Student: The target, a bacterial steroid delta-isomerase, ends in a tyrosine that sits in a strand at the binding site. What does a small helical binder make of that residue and its neighbours?

The target sequence is MTPEECAQGQLEAYNAHDTERFCSYFSTDVVVLDGHTGEILFEGMDEFKKRYDERFVHKELHCTLVNRMVQENIVIDQESVVGLDPNEVTHAIAIYHVRDQKIVRVVFY

The starting minibinder sequence is GAPFESRDFPFAERDRELRRRYQRRIERFLDLLLEHPGEYSAAEVLERLRGYHEELQRELAAAR

Computed backbone of the complex, before any changes:
């Protein structure tokens, strides 16, 4: 499974609101960071699964991939997300670091 | 298959070296961002990363 396949797989699982499938693309020691502050937002599979399980209760949740750049083990996704807040679109950059066919680090801008 | 010896990969080897060079530049930039949080907006981060990516694609094409 290439880094790009990992990023695509989690995107598809995200849009299917399938927590188990989504989490299967991430390492058990995954770390999620806020790029603007440098702070860890959460880490580890238990907290990861909890956070996304809560997010997937939003039935209108949908992430549209605007653009993707792949550089070896790094995948950079420009995203447009709807369904988190009524009538708002959330724009984000997600930077995925892949190791051993799993995403080990996510940095959001 | 003798016609595809290792020397049949001059573009593949050059491409691999270019990709590695730009990977290091991107990694250094990403490290800089985390060391100096708040200095770049999301748009500026994207623009810089796109710049590296596009420059790599141009060099890959030009190396032929």
């Amino acid at each position: 499974m290439t880094p790009e396949e990992c990023a695509q797989g989690q995107l598809e699982a995200y849009n299917a609101h399938d927590t188990e499938r989504f989490c299967s693309y991430f390492s058990t020691d995954v770390v999620v960071l806020d790029g603007h502050t440098g702070e860890i937002l959460f880490e580890g599979m238990d907290e990861f699964k909890k956070r996304y399980d809560e997010r997937f209760v939003h039935k209108e949740l949908h992430c549209t991939l605007v653009n993707r750049m792949v550089q070896e083990n790094i995948v950079i996704d420009q995203e447009s997300v709807v369904g988190l807040d009524p009538n708002e679109v959330t724009h984000a950059i997600a930077i995925y670091h892949v190791r051993d066919q799993k995403i080990v680090r996510v940095v959001f801008y | 298959g003798a016609p595809f010896e290792s020397r049949d990969f001059p573009f593949a080897e050059r491409d691999r070296e270019l990709r590695r060079r730009y990977q290091r530049r991107i990694e250094r930039f990403l490290d800089l961002l985390l060391e100096h949080p708040g200095e770049y907006s999301a748009a500026e981060v994207l623009e810089r990363l796109r710049g590296y990516h596009e420059e790599l694609q141009r060099e890959l094409a030009a190396a032929r």

Tutor: That tyrosine, Y109, meets the binder's L33, A42 and V45. The binder's two helices also cover the target's I74, I76, I93 and I95 and reach M69 and Q71, while the loop between them touches H36 and T37. Every structure here, and every gain, loss or tie, is a computational estimate rather than a measurement.

Student: Take S to M at position 41, in the binder's loop. The serine only grazes the target's H36.

Tutor: The mutation is predicted to be severely damaging, and the mutant has no reliable placement on the target. Serine just before a helix often caps it, so methionine may unsettle the start of the second helix.

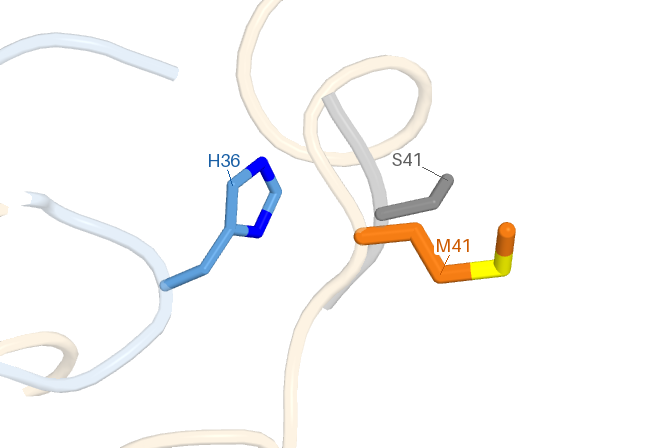
S to M at position 41 is overlaid on the earlier pose near H36, with the old side chain gray, the new one orange and target residues blue. Only one of the repeated predictions is pictured each time, with dashes for its possible hydrogen bonds; the text counts only contacts that most of the models share.

Student: What about L to Q at position 56? This leucine in the second helix brushes the target's Q71.

Tutor: It is predicted to be neutral, so the running best stays. Q56 hydrogen-bonds to Q71, and the binder's E27 picks up contact with I74. The new bond may merely replace bonds to water.

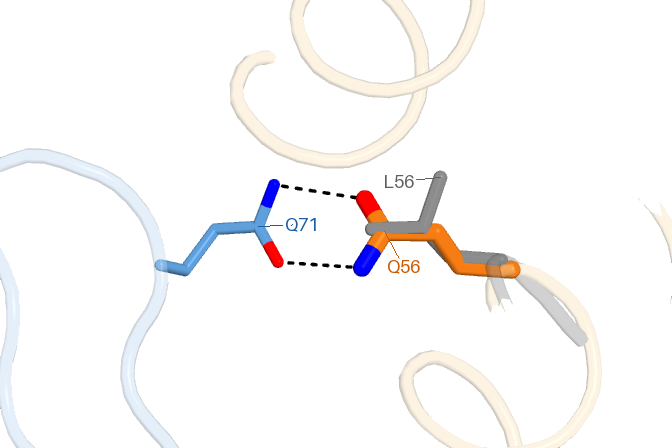
L to Q at position 56 is shown with the target's Q71.

Student: The binder's V45 rests against Y109. How does V to Y at position 45 fare?

Tutor: It ranks far lower, and no dependable bound arrangement emerges. Two tyrosines can pack well together, but a space that suits valine probably cannot hold a whole ring.

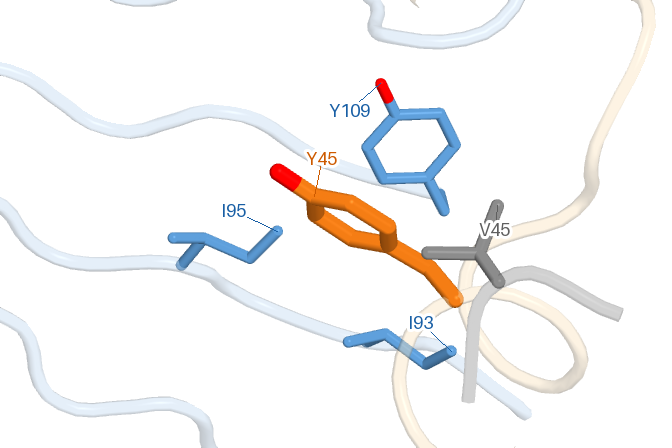
V to Y at position 45 is overlaid on the earlier pose with the target's I93, I95 and Y109.

Student: And L to F at position 30, where the first helix lies on the target's I74 and I95?

Tutor: That is predicted to weaken binding, and the mutant's position becomes uncertain. Both side chains are hydrophobic, so shape is the likely issue: a rigid, flat ring may fit these isoleucines less well than leucine does.

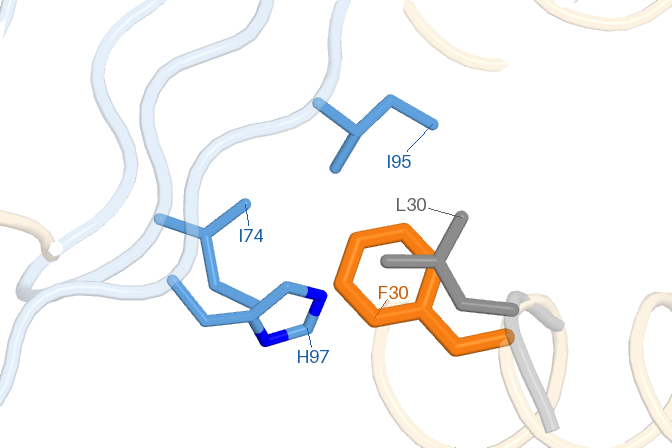
L to F at position 30 is overlaid on the earlier pose with the target's I74, I95 and H97.

Student: The binder's H53 sits against the target's M69. What comes of H to R at position 53?

Tutor: A strongly deleterious effect is predicted, with no trustworthy complex to inspect. Arginine may be too long and too highly charged for a spot where a compact ring lies against methionine.

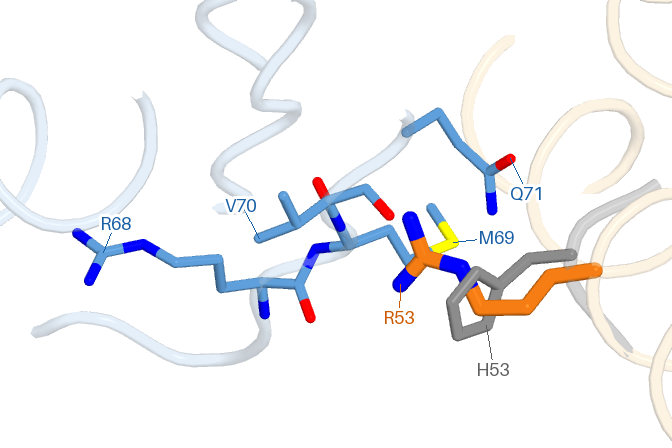
H to R at position 53 is overlaid on the earlier pose with the target's R68, M69, V70 and Q71.

Student: Consider G to I at position 38. The loop glycine makes a backbone-to-backbone hydrogen bond with the target's H36.

Tutor: This mutant ranks much lower and finds no convincing fit. Glycine can adopt backbone angles that branched isoleucine resists, so the mutation probably distorts the turn that presents this bond.

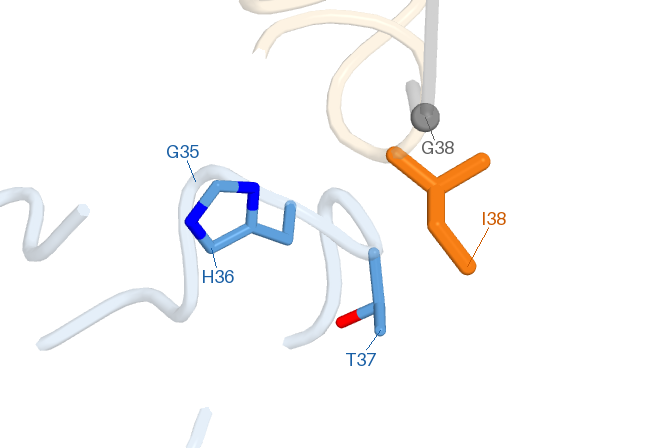
G to I at position 38 is overlaid on the earlier pose with the target's G35, H36 and T37.

Student: What happens with L to A at position 33, where the binder's leucine leans on Y109?

Tutor: It is predicted to be beneficial and becomes the running best. A33 only skims G35 and Y109, while the binder's L34 now reaches the target's V107. Removing bulk may let the end of the helix settle closer.

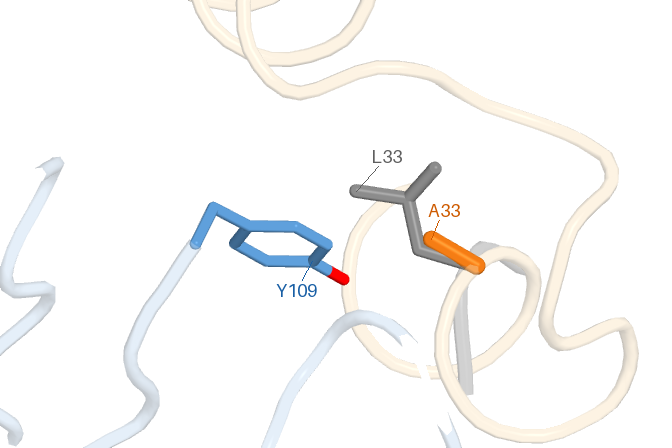
L to A at position 33 is shown with the target's Y109.

Student: With A33 carried forward, what about L to H at position 34, the residue on V107?

Tutor: The mutation is predicted to weaken binding sharply, leaving the docking in doubt. A polar ring is probably a poor substitute for leucine against a valine.

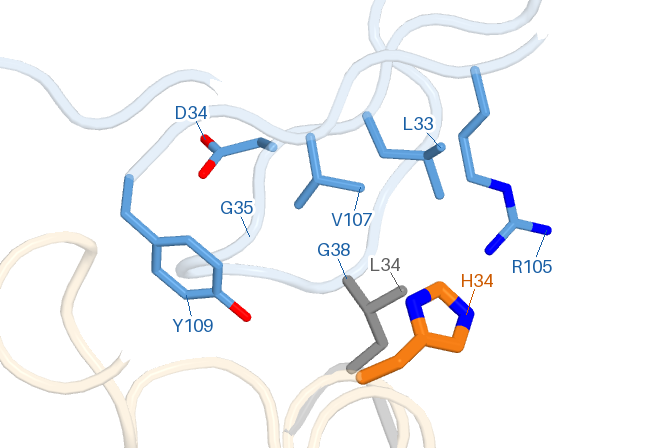
L to H at position 34 is overlaid on the earlier pose with target residues including G35, V107 and Y109.

Student: The binder's Q23 touches the target's E72 and I74 and hydrogen-bonds to N73. How does Q to R at position 23 compare?

Tutor: It ranks higher and joins A33 in the running best. R23 keeps both packing contacts and exchanges the N73 bond for a salt bridge with E72, while the binder's E27 gains contact with I74. Pairing with the acidic loop residue plausibly explains the gain.

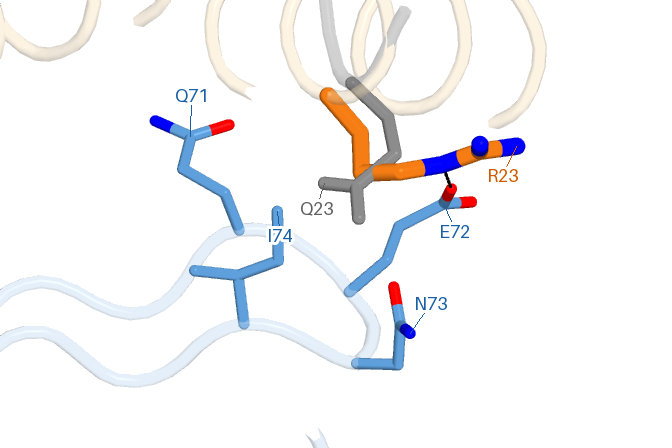
Q to R at position 23 is shown with the target's Q71, E72, N73 and I74.

Student: And E to L at position 59, a second-helix residue with no lasting target contact?

Tutor: The mutation is predicted to be tolerated, with essentially no change, and it is not kept. Leucine also stays clear of the target, which probably explains the tie.

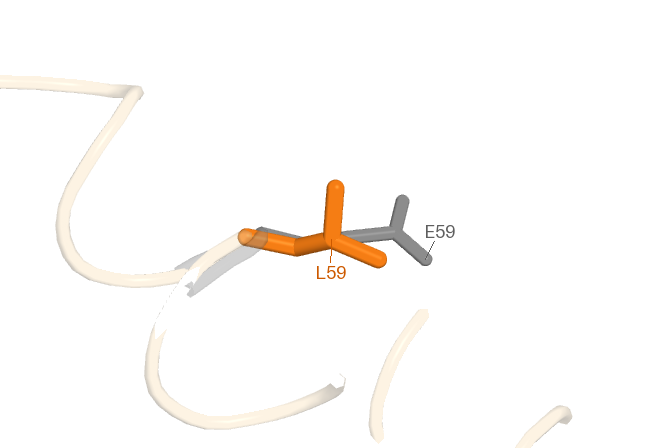
E to L at position 59 is shown, with no target residue near enough to draw.

Student: The binder's E27 now lies against I74. What does E to N at position 27 do?

Tutor: It is predicted to be highly damaging. N27 hydrogen-bonds to the target's H97, and the binder's I26 takes up contact with I74. Asparagine is shorter and less suited to helices, and could disturb the charge balance around R23, so the new bond may not cover those costs.

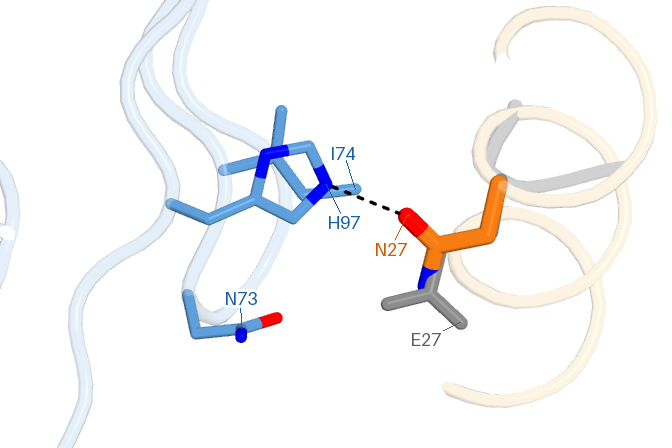
E to N at position 27 is shown with the target's N73, I74 and H97.

Student: Then A to H at position 42, where the binder's alanine nestles against Y109?

Tutor: The mutant ranks lower. H42 touches the target's A92 and I93 and hydrogen-bonds to the Y109 backbone. The binder's V45 gains I93, but L34 loses V107. The larger residue seems to shift the binder, gaining contacts at the expense of overall fit.

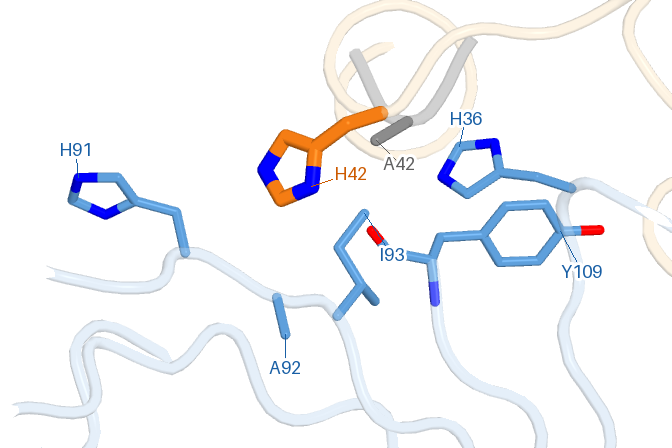
A to H at position 42 is shown with target residues including A92, I93 and Y109.

Student: In the running best, L34 contacts the target's G35 and V107. What about L to I at position 34?

Tutor: Binding is predicted to weaken greatly, and the mutant lacks a credible placement. Isoleucine is just as hydrophobic but branches nearer the backbone. Together with the histidine result, this suggests that leucine's particular shape matters here.

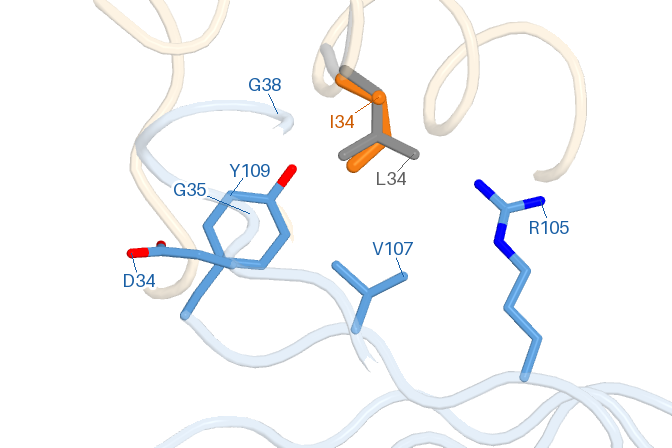
L to I at position 34 is overlaid on the earlier pose with target residues including G35, V107 and Y109.

Student: The binder's L46 lies on the target's Q78 and I93. How does L to M at position 46 turn out?

Tutor: It ranks far lower. M46 keeps both partners and adds M69, so the contacts do not explain the drop. Perhaps flexible methionine fills the space less snugly.

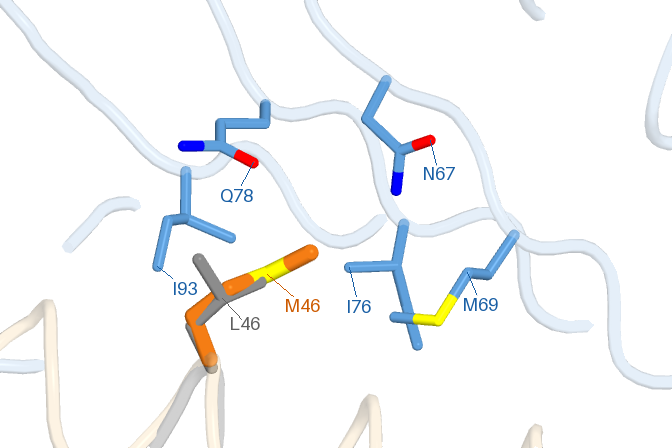
L to M at position 46 is shown with target residues including M69, Q78 and I93.

Student: What of R to L at position 14, in the first helix? The arginine has no consistent contact with the target.

Tutor: That is predicted to be deleterious. L14 makes no such contact either, so the interface offers no explanation. An effect on the binder's own fold or charge is possible.

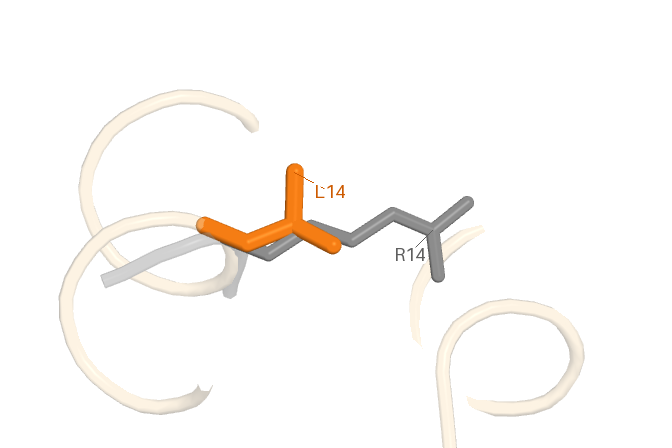
R to L at position 14 is shown, with no target residue near enough to draw.

Student: Now L to Y at position 56, where the binder's leucine still just brushes Q71?

Tutor: The prediction is advantageous, and Y56 enters the running best alongside A33 and R23. It packs against Q71, as the binder's Y22 and R23 now do, and R19 gains a backbone hydrogen bond to Q71, though E27 leaves I74. A broad ring may help enclose Q71 in a way that leucine and glutamine do not.

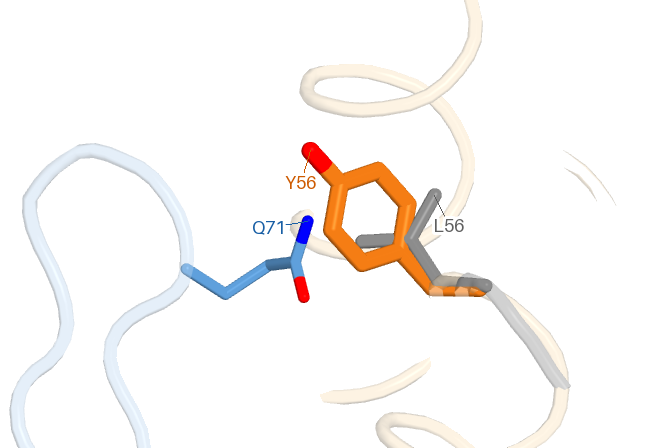
L to Y at position 56 is shown with the target's Q71.

Student: Besides that bond to Q71, the binder's R19 touches E72. What follows from R to H at position 19?

Tutor: The mutation is predicted to be very damaging, with no well-defined complex. Histidine is shorter and mostly uncharged, so it probably loses arginine's reach and its attraction to the acidic E72.

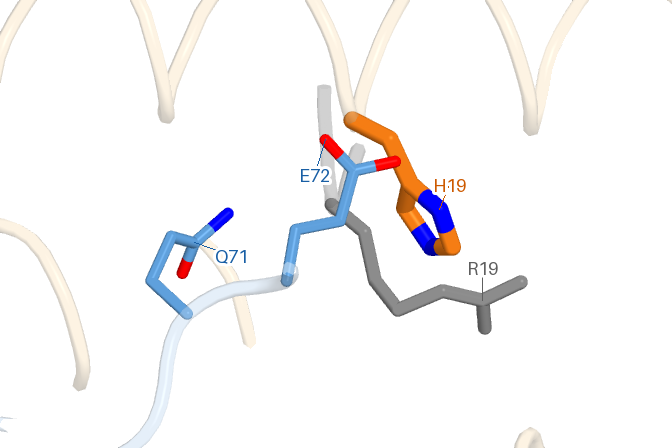
R to H at position 19 is overlaid on the earlier pose with the target's Q71 and E72.

Student: And R to A at position 50? The binder's arginine makes only glancing contact with the target's M69 and Q78.

Tutor: It ranks about the same, leaving the running best unchanged. A50 sits against M69, while the binder's R23 loses contact with Q71. The long side chain apparently contributes little.

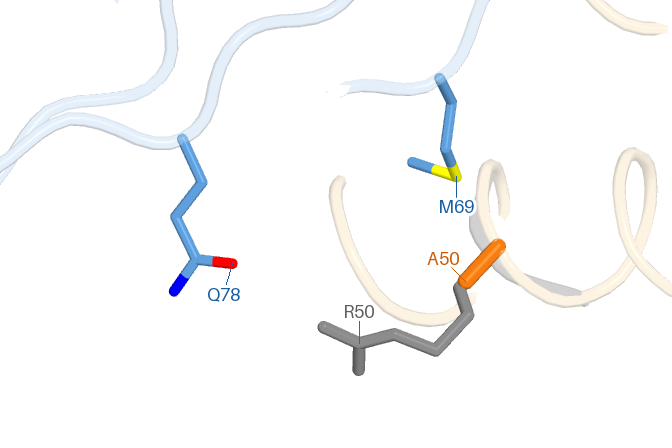
R to A at position 50 is shown with the target's M69 and Q78.

Student: Which design comes out best overall?

Tutor: The one combining L to A at position 33, Q to R at position 23 and L to Y at position 56. It ranks far higher than the start, and its interface is predicted with confidence.

Its sequence is GAPFESRDFPFAERDRELRRRYRRRIERFLDLALEHPGEYSAAEVLERLRGYHEEYQRELAAAR

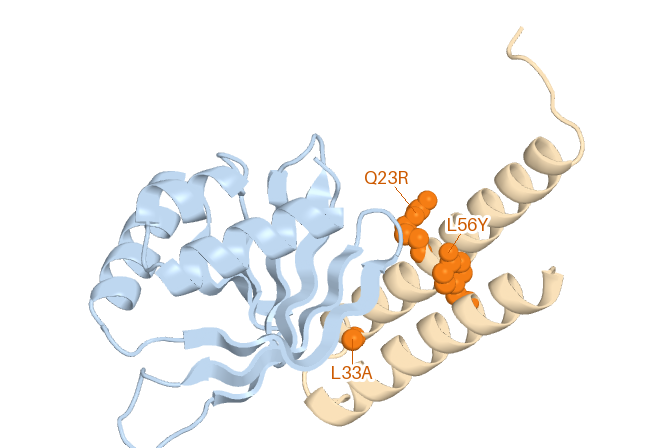
The final complex is shown with the target pale blue, the binder pale orange and the side chains that differ from the start as orange spheres.

Student: So what does this target want from a binder?

Tutor: The predictions favor closely fitted aliphatic side chains over the strands: the binder's L30 on I95, L34 on V107, L46 on Q78 and I93, and the untested L49 on I76. Near Y109 they favor small residues, with alanine at binder positions 33 and 42 and valine at 45. In the binder's loop, they favor keeping S41 and the G38 that bonds to H36.

At the other end, they favor surrounding the target's Q71 with the binder's Y22, I26, H53 and Y56, and meeting E72 with arginines at 19 and 23. E27 and R14 seem worth retaining despite lacking steady contacts in the final design, whereas positions 50 and 59 look more forgiving.

They argue against added bulk beside Y109, arginine at 53, and even conservative replacements for the leucines at 30, 34 and 46. An extra hydrogen bond alone is no reason to expect stronger binding.